Minibinder design against a YCII-related domain-containing protein

The target is a YCII-related domain-containing protein from the Terrabacteria group.

Target sequence: MEYLYRLTLIKRLLKEENWTKADEKIVTDHFHHLKSWTEEGKVVMAGRTTNEDASQFGIVIFYATNAQEAEHMMNEDPAIKKGIMKGELFPFKIALQG

Starting binder: SVNTEGMSVAELKAYAAREVEAAVAELLGSPHGEKALEILRDFRKLISDPAVDRQQARRLRRRVMRELRAQ

The predicted pose of the binder on its target:
């Protein structure tokens, strides 16, 4: 079944001067984690908006067997697990794909 | 000053590398030379990761330049 989780930065990281080296490593780990899941066929696509204001967000569209597994998978994301982004999970339907 | 707004990710990474390297070169003849080389080595490792996008590259550039200017 298809799911989506939406990612938003925590308030501290809305200001560029507040980013630490550890924060940057977590984002890099998040990218490589999602890249791995994409290569395994678990993630359909991952992306983020390119606007630079506080309304910026990312999305991950992925497969899970049920909502409980989907929530577990979302919480394994390094950005969520280490607390630099908040995640919100939705059941989802891929209606069209190019 | 150089406007980076129109640069691709690759162009921004290359620009940041030239800027950081020039700043490090100015420090090599000073007591801060060893620290500057550490900063450059760390920068090169981080900026080369394909995970680094425009926003990360911009933040990395700003942080590294601030560290070098503080030397």
């Amino acid at each position: 079944m298809e799911y989506l989780y939406r990612l938003t930065l925590i308030k501290r990281l809305l200001k560029e001067e507040n980013w630490t080296k550890a924060d940057e490593k977590i984002v890099t780990d998040h990218f490589h984690h999602l890249k791995s899941w994409t290569e395994e066929g678990k993630v359909v696509m991952a992306g983020r908006t390119t606007n630079e204001d506080a309304s910026q967000f990312g999305i991950v569209i992925f497969y899970a067997t049920n909502a409980q597994e989907a929530e577990h998978m979302m919480n394994e994301d390094p950005a969520i697990k280490k607390g630099i982004m908040k995640g919100e999970l939705f059941p989802f339907k891929i209606a069209l794909q190019g | 000053s150089v406007n980076t707004e129109g640069m691709s990710v690759a162009e921004l990474k290359a620009y940041a590398a030239r800027e950081v390297e020039a700043a490090v070169a100015e420090l090599l003849g000073s007591p801060h030379g060893e620290k500057a080389l550490e900063i450059l080595r760390d920068f090169r490792k981080l900026i080369s990761d394909p995970a680094v996008d425009r926003q990360q590259a911009r933040r990395l550039r700003r942080r590294v330049m601030r560290e070098l200017r503080a030397q």

All structures and effects on binding here are a model's best guesses, computed rather than measured.

The first step is K45E+A51G+R63Y. Binder K45 has no stable contact, loop residue A51 rests on target T28, F31 and H32, and R63 in helix 3 lies against target K21. Calculations indicate that these mutations favor complex formation, and the variant becomes the baseline. Y63 covers target T20 as well as K21, G51 only grazes F31, and E45 stays clear. Binder L46, D49 and Q55 gain contacts with target K21, T28 and the T50 backbone, respectively. The loop may settle differently with glycine, but no single mutation can be credited.

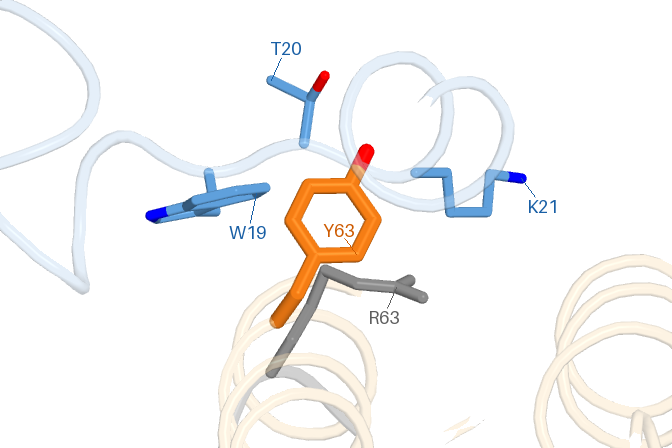
R63Y beside target W19, T20 and K21, with the old side chain gray, the new one orange and target residues blue. Throughout, dashed lines are the polar contacts of just the one model drawn; only those that persist from model to model count as bonds in the text.

Next is L60I, at a helix 3 residue that leans on target E24. Per the model, it probably enhances recognition of the target, and it is carried forward. I60 touches the same glutamate, while binder D42 now nestles against target K21. Isoleucine branches closer to the backbone than leucine, which may seat the helix more snugly.

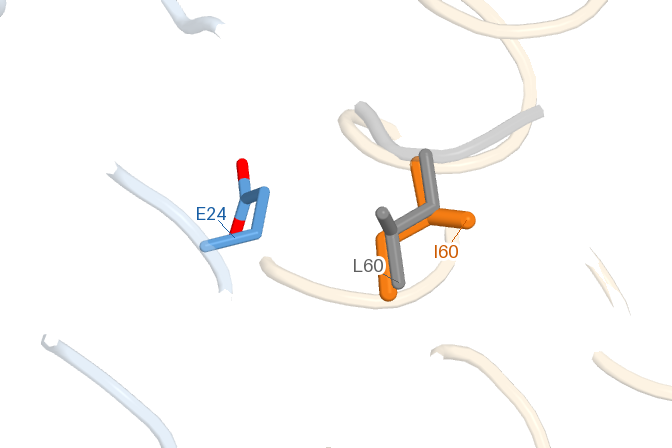
L60I beside target E24.

P50E+Q56A+R61L+Y63R follows. Binder P50 and R61 have no lasting contacts, binder Q56 hydrogen-bonds to target E24 and T28 and touches V27, and Y63 lies on target T20 and K21. The predicted effect on binding is positive, and all four mutations join the baseline. E50 rests against target F31 and forms a salt bridge with K35, a plausible source of the gain, though it is not isolated here. A56 gives up the hydrogen bonds, L61 stays off the target, and R63 keeps the tyrosine's partners. Binder L46 reaches target E24, while binder R58, R59 and R62 lose some contact with target E16 or E24.

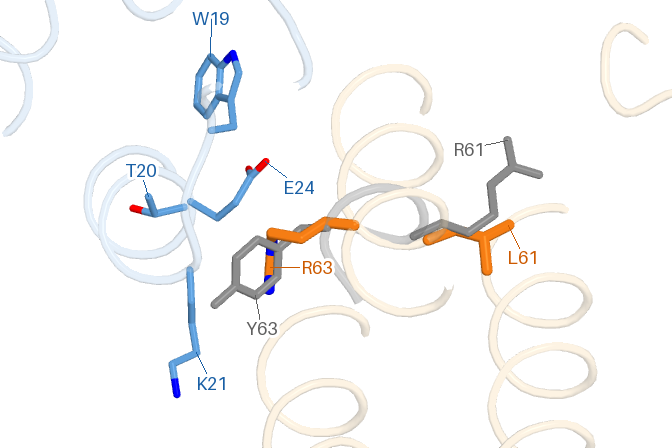
Y63R and R61L, with target W19, T20, K21 and E24.

In D42Q+E50N+I60D+R66H, binder D42 starts out paired with target K21, E50 with F31 and K35, and I60 with E24, while R66 skims E17. Against the baseline, predicted binding is judged far worse, and the variant is dropped. The model cannot place it reliably. Neutralizing both lysine partners and putting an acid beside target E24 could each contribute.

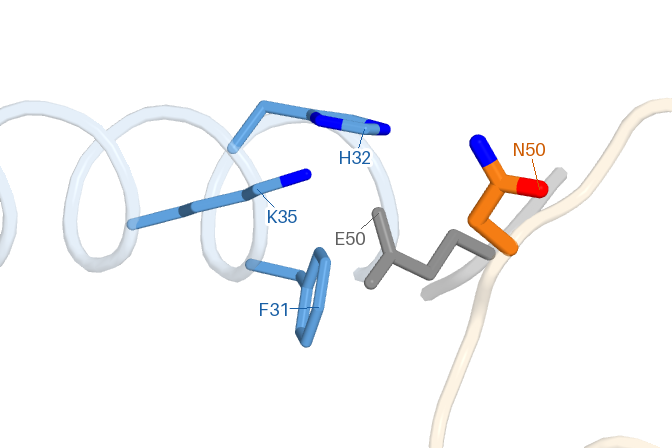
E50N near target F31, H32 and K35, with the variant overlaid on the earlier design's pose.

E50Y+D53Q+R58H+R59W changes binder residues that form salt bridges with target K35, R48, E52 and E24, respectively; E50 also touches F31, and R59 touches E16 and W19. The variant is predicted to lose much of its affinity and is set aside. No dependable binding mode emerges, plausibly because the replacements lack the full charges that matched these partners.

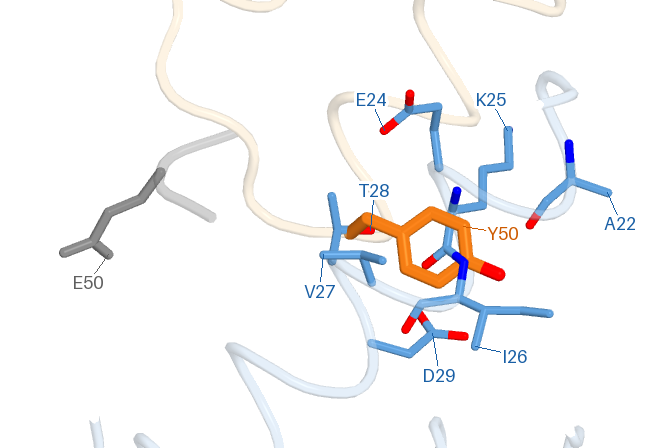
E50Y in the variant superimposed on the earlier pose, with target residues including E24, K25, T28 and D29.

The next step is E45V+Q55M+I60L+R63M. Binder E45 brushes target K25, Q55 skims the region around target R48 and E52, I60 meets E24, and R63 lies on T20 and K21. Modelled binding is much weaker than the baseline's, so none is kept. M55 touches target E52, and M63 spreads over W19, T20, K21 and E24. L60 stays on E24, V45 makes no firm contact, and neighboring contacts shift both ways. Returning to leucine undoes an earlier gain, but the contacts do not explain so large a loss.

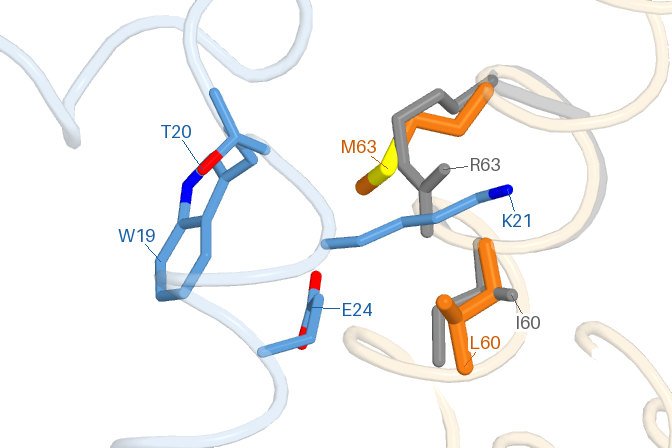
R63M and I60L, with target W19, T20, K21 and E24.

L46A+E50Y+R58E+R62K alters binder L46, which rests on target E24, and the binder's salt bridges to target K35, E52 and E16. Calculations indicate that it strongly disfavors complex formation, and the baseline stands. A46 no longer reaches the target. Y50 lies across target F31, H32 and K35 but cannot form a salt bridge, K62 touches E16 without one, and E58 sits near the like-charged E52. Lost pairing and added repulsion probably outweigh the tyrosine's wider contact.

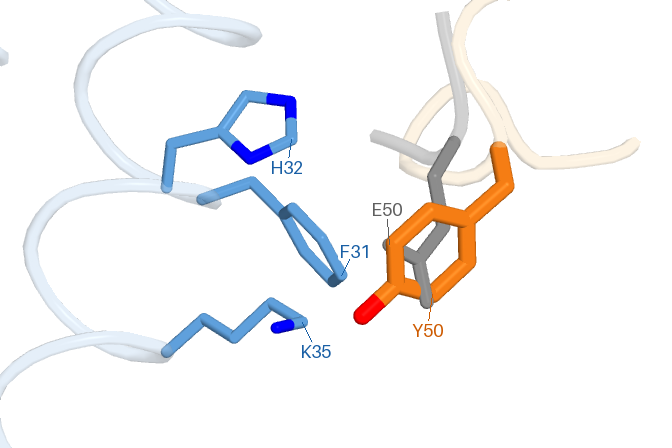
E50Y beside target F31, H32 and K35.

I60Y returns to the binder residue against target E24. Per the model, it probably impairs recognition severely, so isoleucine stays. Y60 still touches E24, but binder L46 moves from E24 to target K21 and binder R63 leaves target T20. Binder E50 and R58 gain contact with target K35 and E16. The ring may be too bulky here, nudging the binder out of its preferred seat.

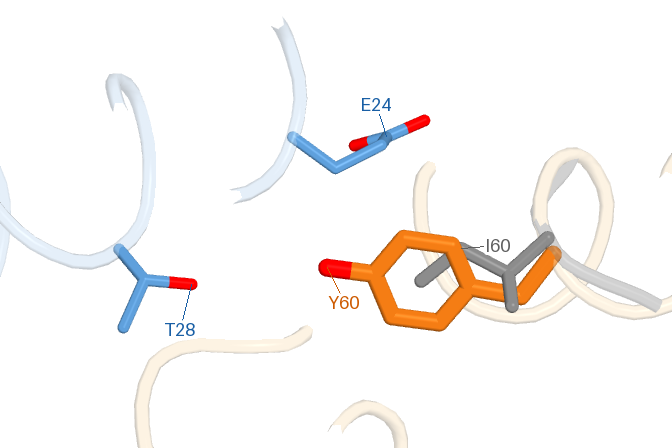
I60Y with target E24 and T28.

R59M replaces a helix 3 arginine that lies along target E16 and W19 and pairs with E24. The predicted effect on binding is strongly negative, and the mutation is discarded. The complex no longer has a well-defined arrangement. Methionine keeps a long, flexible chain but has no charge, suggesting that this acidic patch needs the arginine's positive tip.

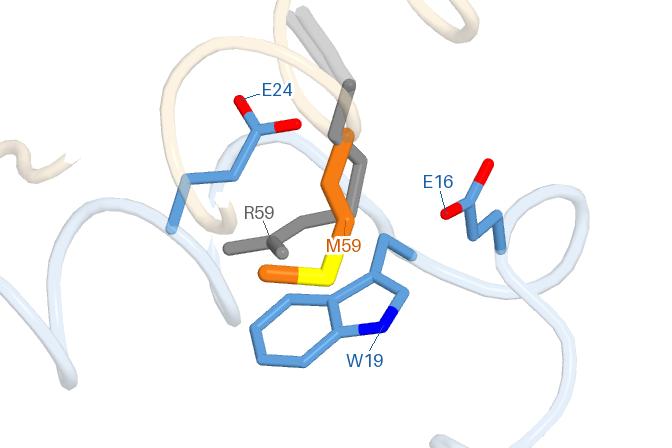
R59M with target E16, W19 and E24.

E50A shortens the binder loop residue that touches target F31 and pairs with K35. Compared with the baseline, its computed binding is judged far poorer, and glutamate remains. A50 hardly reaches F31 and loses the salt bridge. As a lone mutation, it supports the idea that glutamate's reach and charge contributed to the earlier gain from P50E+Q56A+R61L+Y63R.

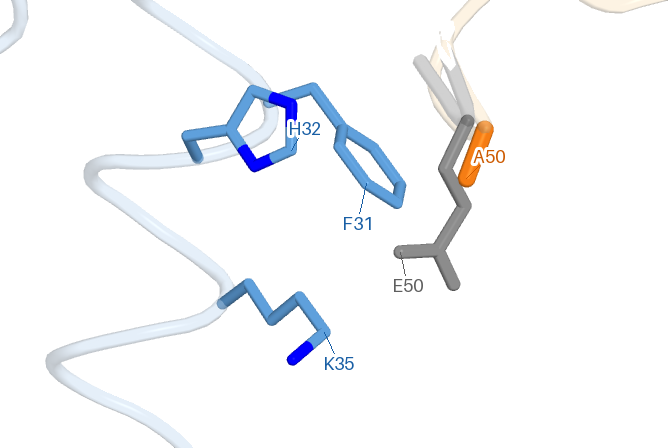
E50A beside target F31, H32 and K35.

D49M+D53Y+R66H comes next. Binder D49 sits on target T28 and hydrogen-bonds to H32, D53 pairs with target R48, and R66 grazes target E17. The variant is expected to lose considerable affinity and is not kept. Its position on the target is uncertain. Both aspartates give way to larger, uncharged side chains, which probably costs the loop its polar anchors.

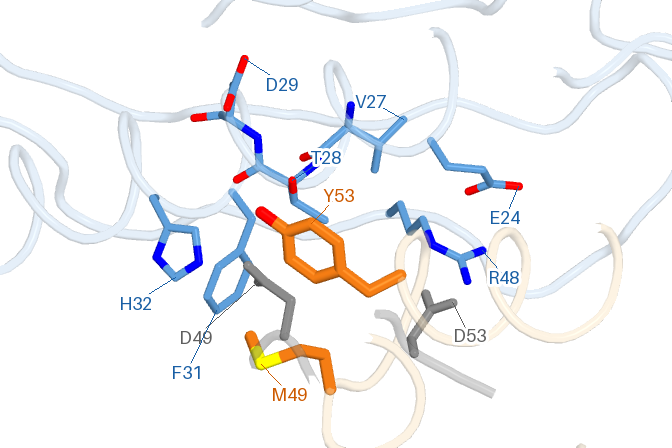
D53Y and D49M overlaid on the earlier pose, with target residues including T28, F31, H32 and R48.

D53T+Q55A+I60L changes the binder's partner for target R48, the glutamine skimming the nearby target loop, and the isoleucine on target E24. Predicted binding is far weaker than the baseline's, and the variant is dropped. The model settles on no clear placement. Threonine cannot supply a salt bridge and leucine was already less favored, but their shares cannot be separated from that of Q55A.

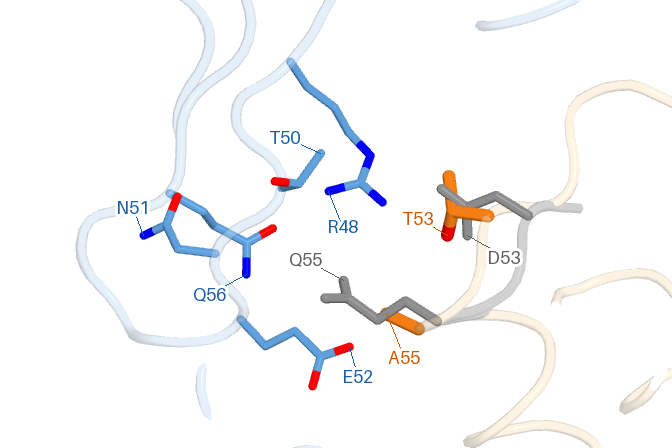
Q55A and D53T, with target R48, T50, N51, E52 and Q56.

In E50W+R58A+R66Q, binder E50 begins on target F31 and K35, R58 is paired with target E52, and R66 lightly touches target E17. Calculations indicate that the combination heavily disfavors complex formation, so it goes no further. No trustworthy complex is obtained. A likely reading is that tryptophan's bulk cannot make up for the lost charge pairs.

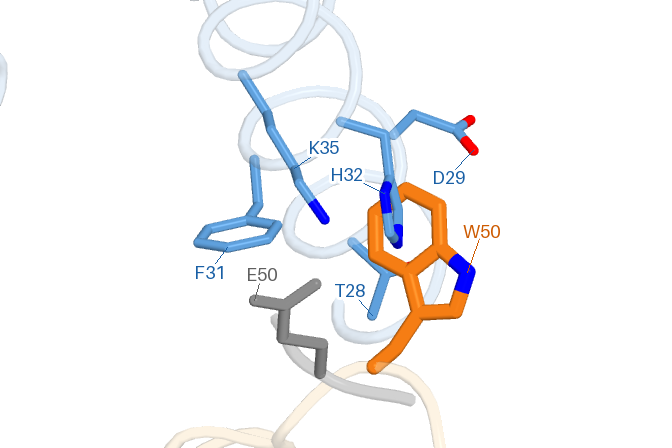
E50W superimposed on the earlier pose, with target T28, D29, F31, H32 and K35.

S30G+D53T+Q55R involves binder S30, in a loop with no stable target contact, D53, paired with target R48, and Q55, loosely beside the target loop. Per the model, recognition is probably greatly impaired, and the baseline is unchanged. R55 forms a salt bridge with target E52 and hydrogen-bonds to target Q56 and the N51 backbone, and binder E50 gains contact with K35. However, T53 only brushes R48. The new bonds may not compensate for that lost pair, although G30, still off the target, could also loosen the fold.

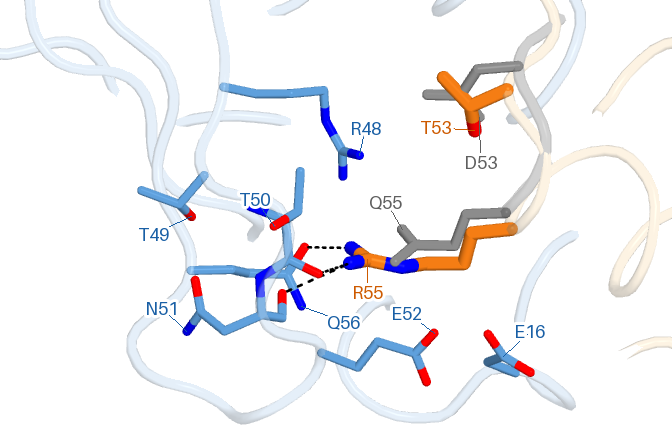
Q55R and D53T, with target residues including R48, N51, E52 and Q56.

A56Q+R59E+R62I lies wholly in helix 3. Binder A56 grazes target E24, R59 engages E16, W19 and E24, and R62 pairs with E16. The modelled effect on binding is sharply negative, and the mutations are left behind. The binder cannot be positioned with confidence. Earlier baselines tolerated glutamine at 56, so the likelier causes are the acid placed among target glutamates and the missing charge at 62.

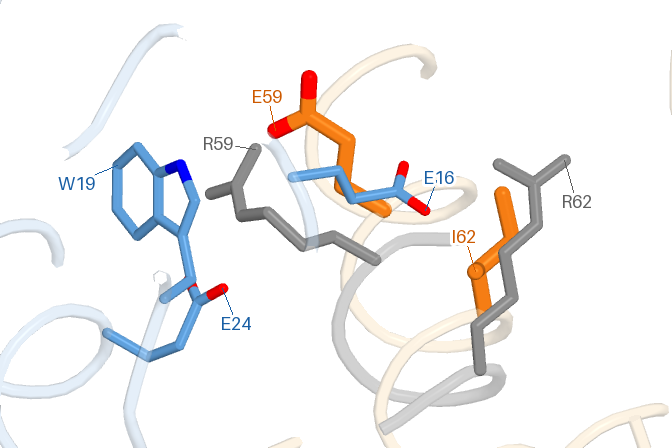
R59E and R62I overlaid on the earlier pose, with target E16, W19 and E24.

L46F+D49S+E50L changes the binder's contacts with target E24, with T28 and H32, and with F31 and K35, respectively. Its predicted binding is judged much worse than the baseline's, and it is not retained. The model finds no convincing fit. Removing adjacent acids from the loop facing target H32 and K35 is a plausible cause, with the role of L46F unresolved.

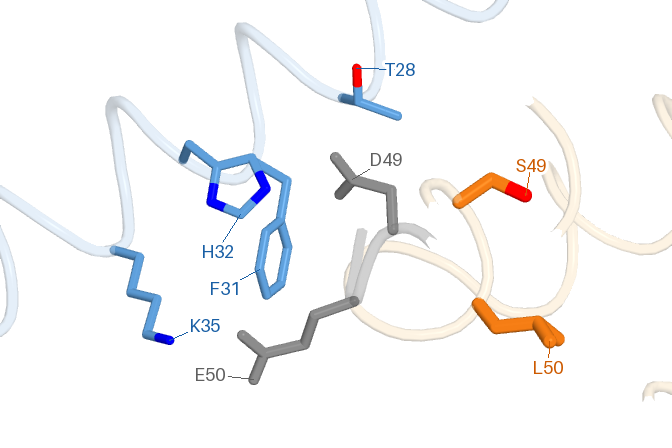
D49S and E50L superimposed on the earlier pose, with target T28, F31, H32 and K35.

L46F+R59L+R62T again alters binder L46 on target E24, along with the arginines paired with target E24 and E16. The variant is predicted to lose a great deal of affinity and is discarded. F46 spreads over target E24, K25 and T28. L59 keeps E16 and W19 without a salt bridge, and T62 loses contact. Binder R63 now pairs with E24 and Q55 meets target R48, while D42 sits less closely on K21. As with R59M, nonpolar contact seems a poor substitute for the charge at 59.

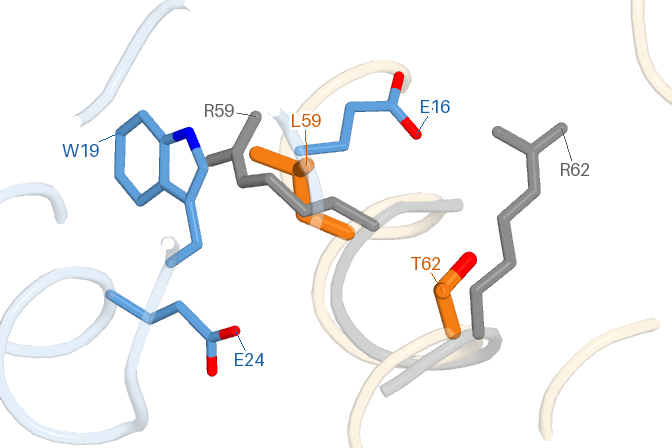
R59L and R62T, with target E16, W19 and E24.

A56N changes the binder alanine that just reaches target E24. Predicted binding is roughly equivalent to the baseline's, and alanine is retained. N56 only brushes target V27 and R48, so it appears to add neither a useful bond nor a clash.

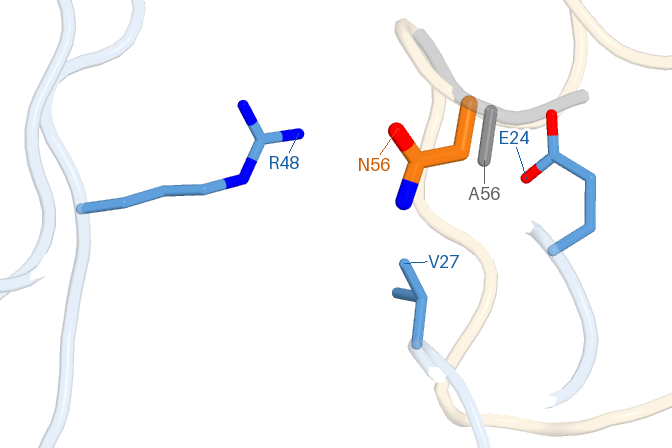
A56N with target E24, V27 and R48.

The best design comes from the third step and carries K45E+P50E+A51G+Q56A+L60I+R61L, with position 63 back at arginine. It is predicted to bind far better than the starting binder, through a confidently modelled interface.

Final binder: SVNTEGMSVAELKAYAAREVEAAVAELLGSPHGEKALEILRDFRELISDEGVDRQAARRILRRVMRELRAQ

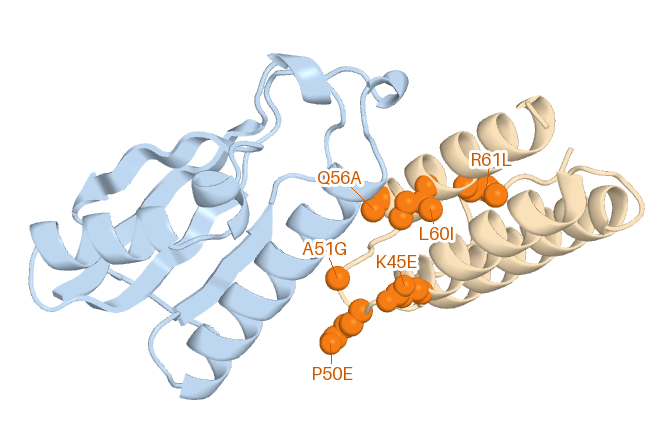
The final complex, with the target pale blue, the binder pale orange and side chains that differ from the start as orange spheres.

The predictions favor a binder that matches this target's charges patch by patch. On helix 2 and the following loop, that means acids: D42 for target K21, D49 for H32, E50 for K35 and F31, and D53 for R48. On helix 3 it means arginines: R58 for target E52, R59 for E24, E16 and W19, and R62 for E16, with R63 lying over T20 and K21. Medium-sized aliphatic side chains, L46 and I60, sit against target E24, and binder position 56 accepts alanine or asparagine.

The evidence is clearest for E50, R59 and I60, each changed alone; the other anchors rest on contacts and combined mutations. The predictions argue against trading salt bridges for broader nonpolar contact, placing acids near target E16, E24 or E52, and putting a bulky ring at binder position 60.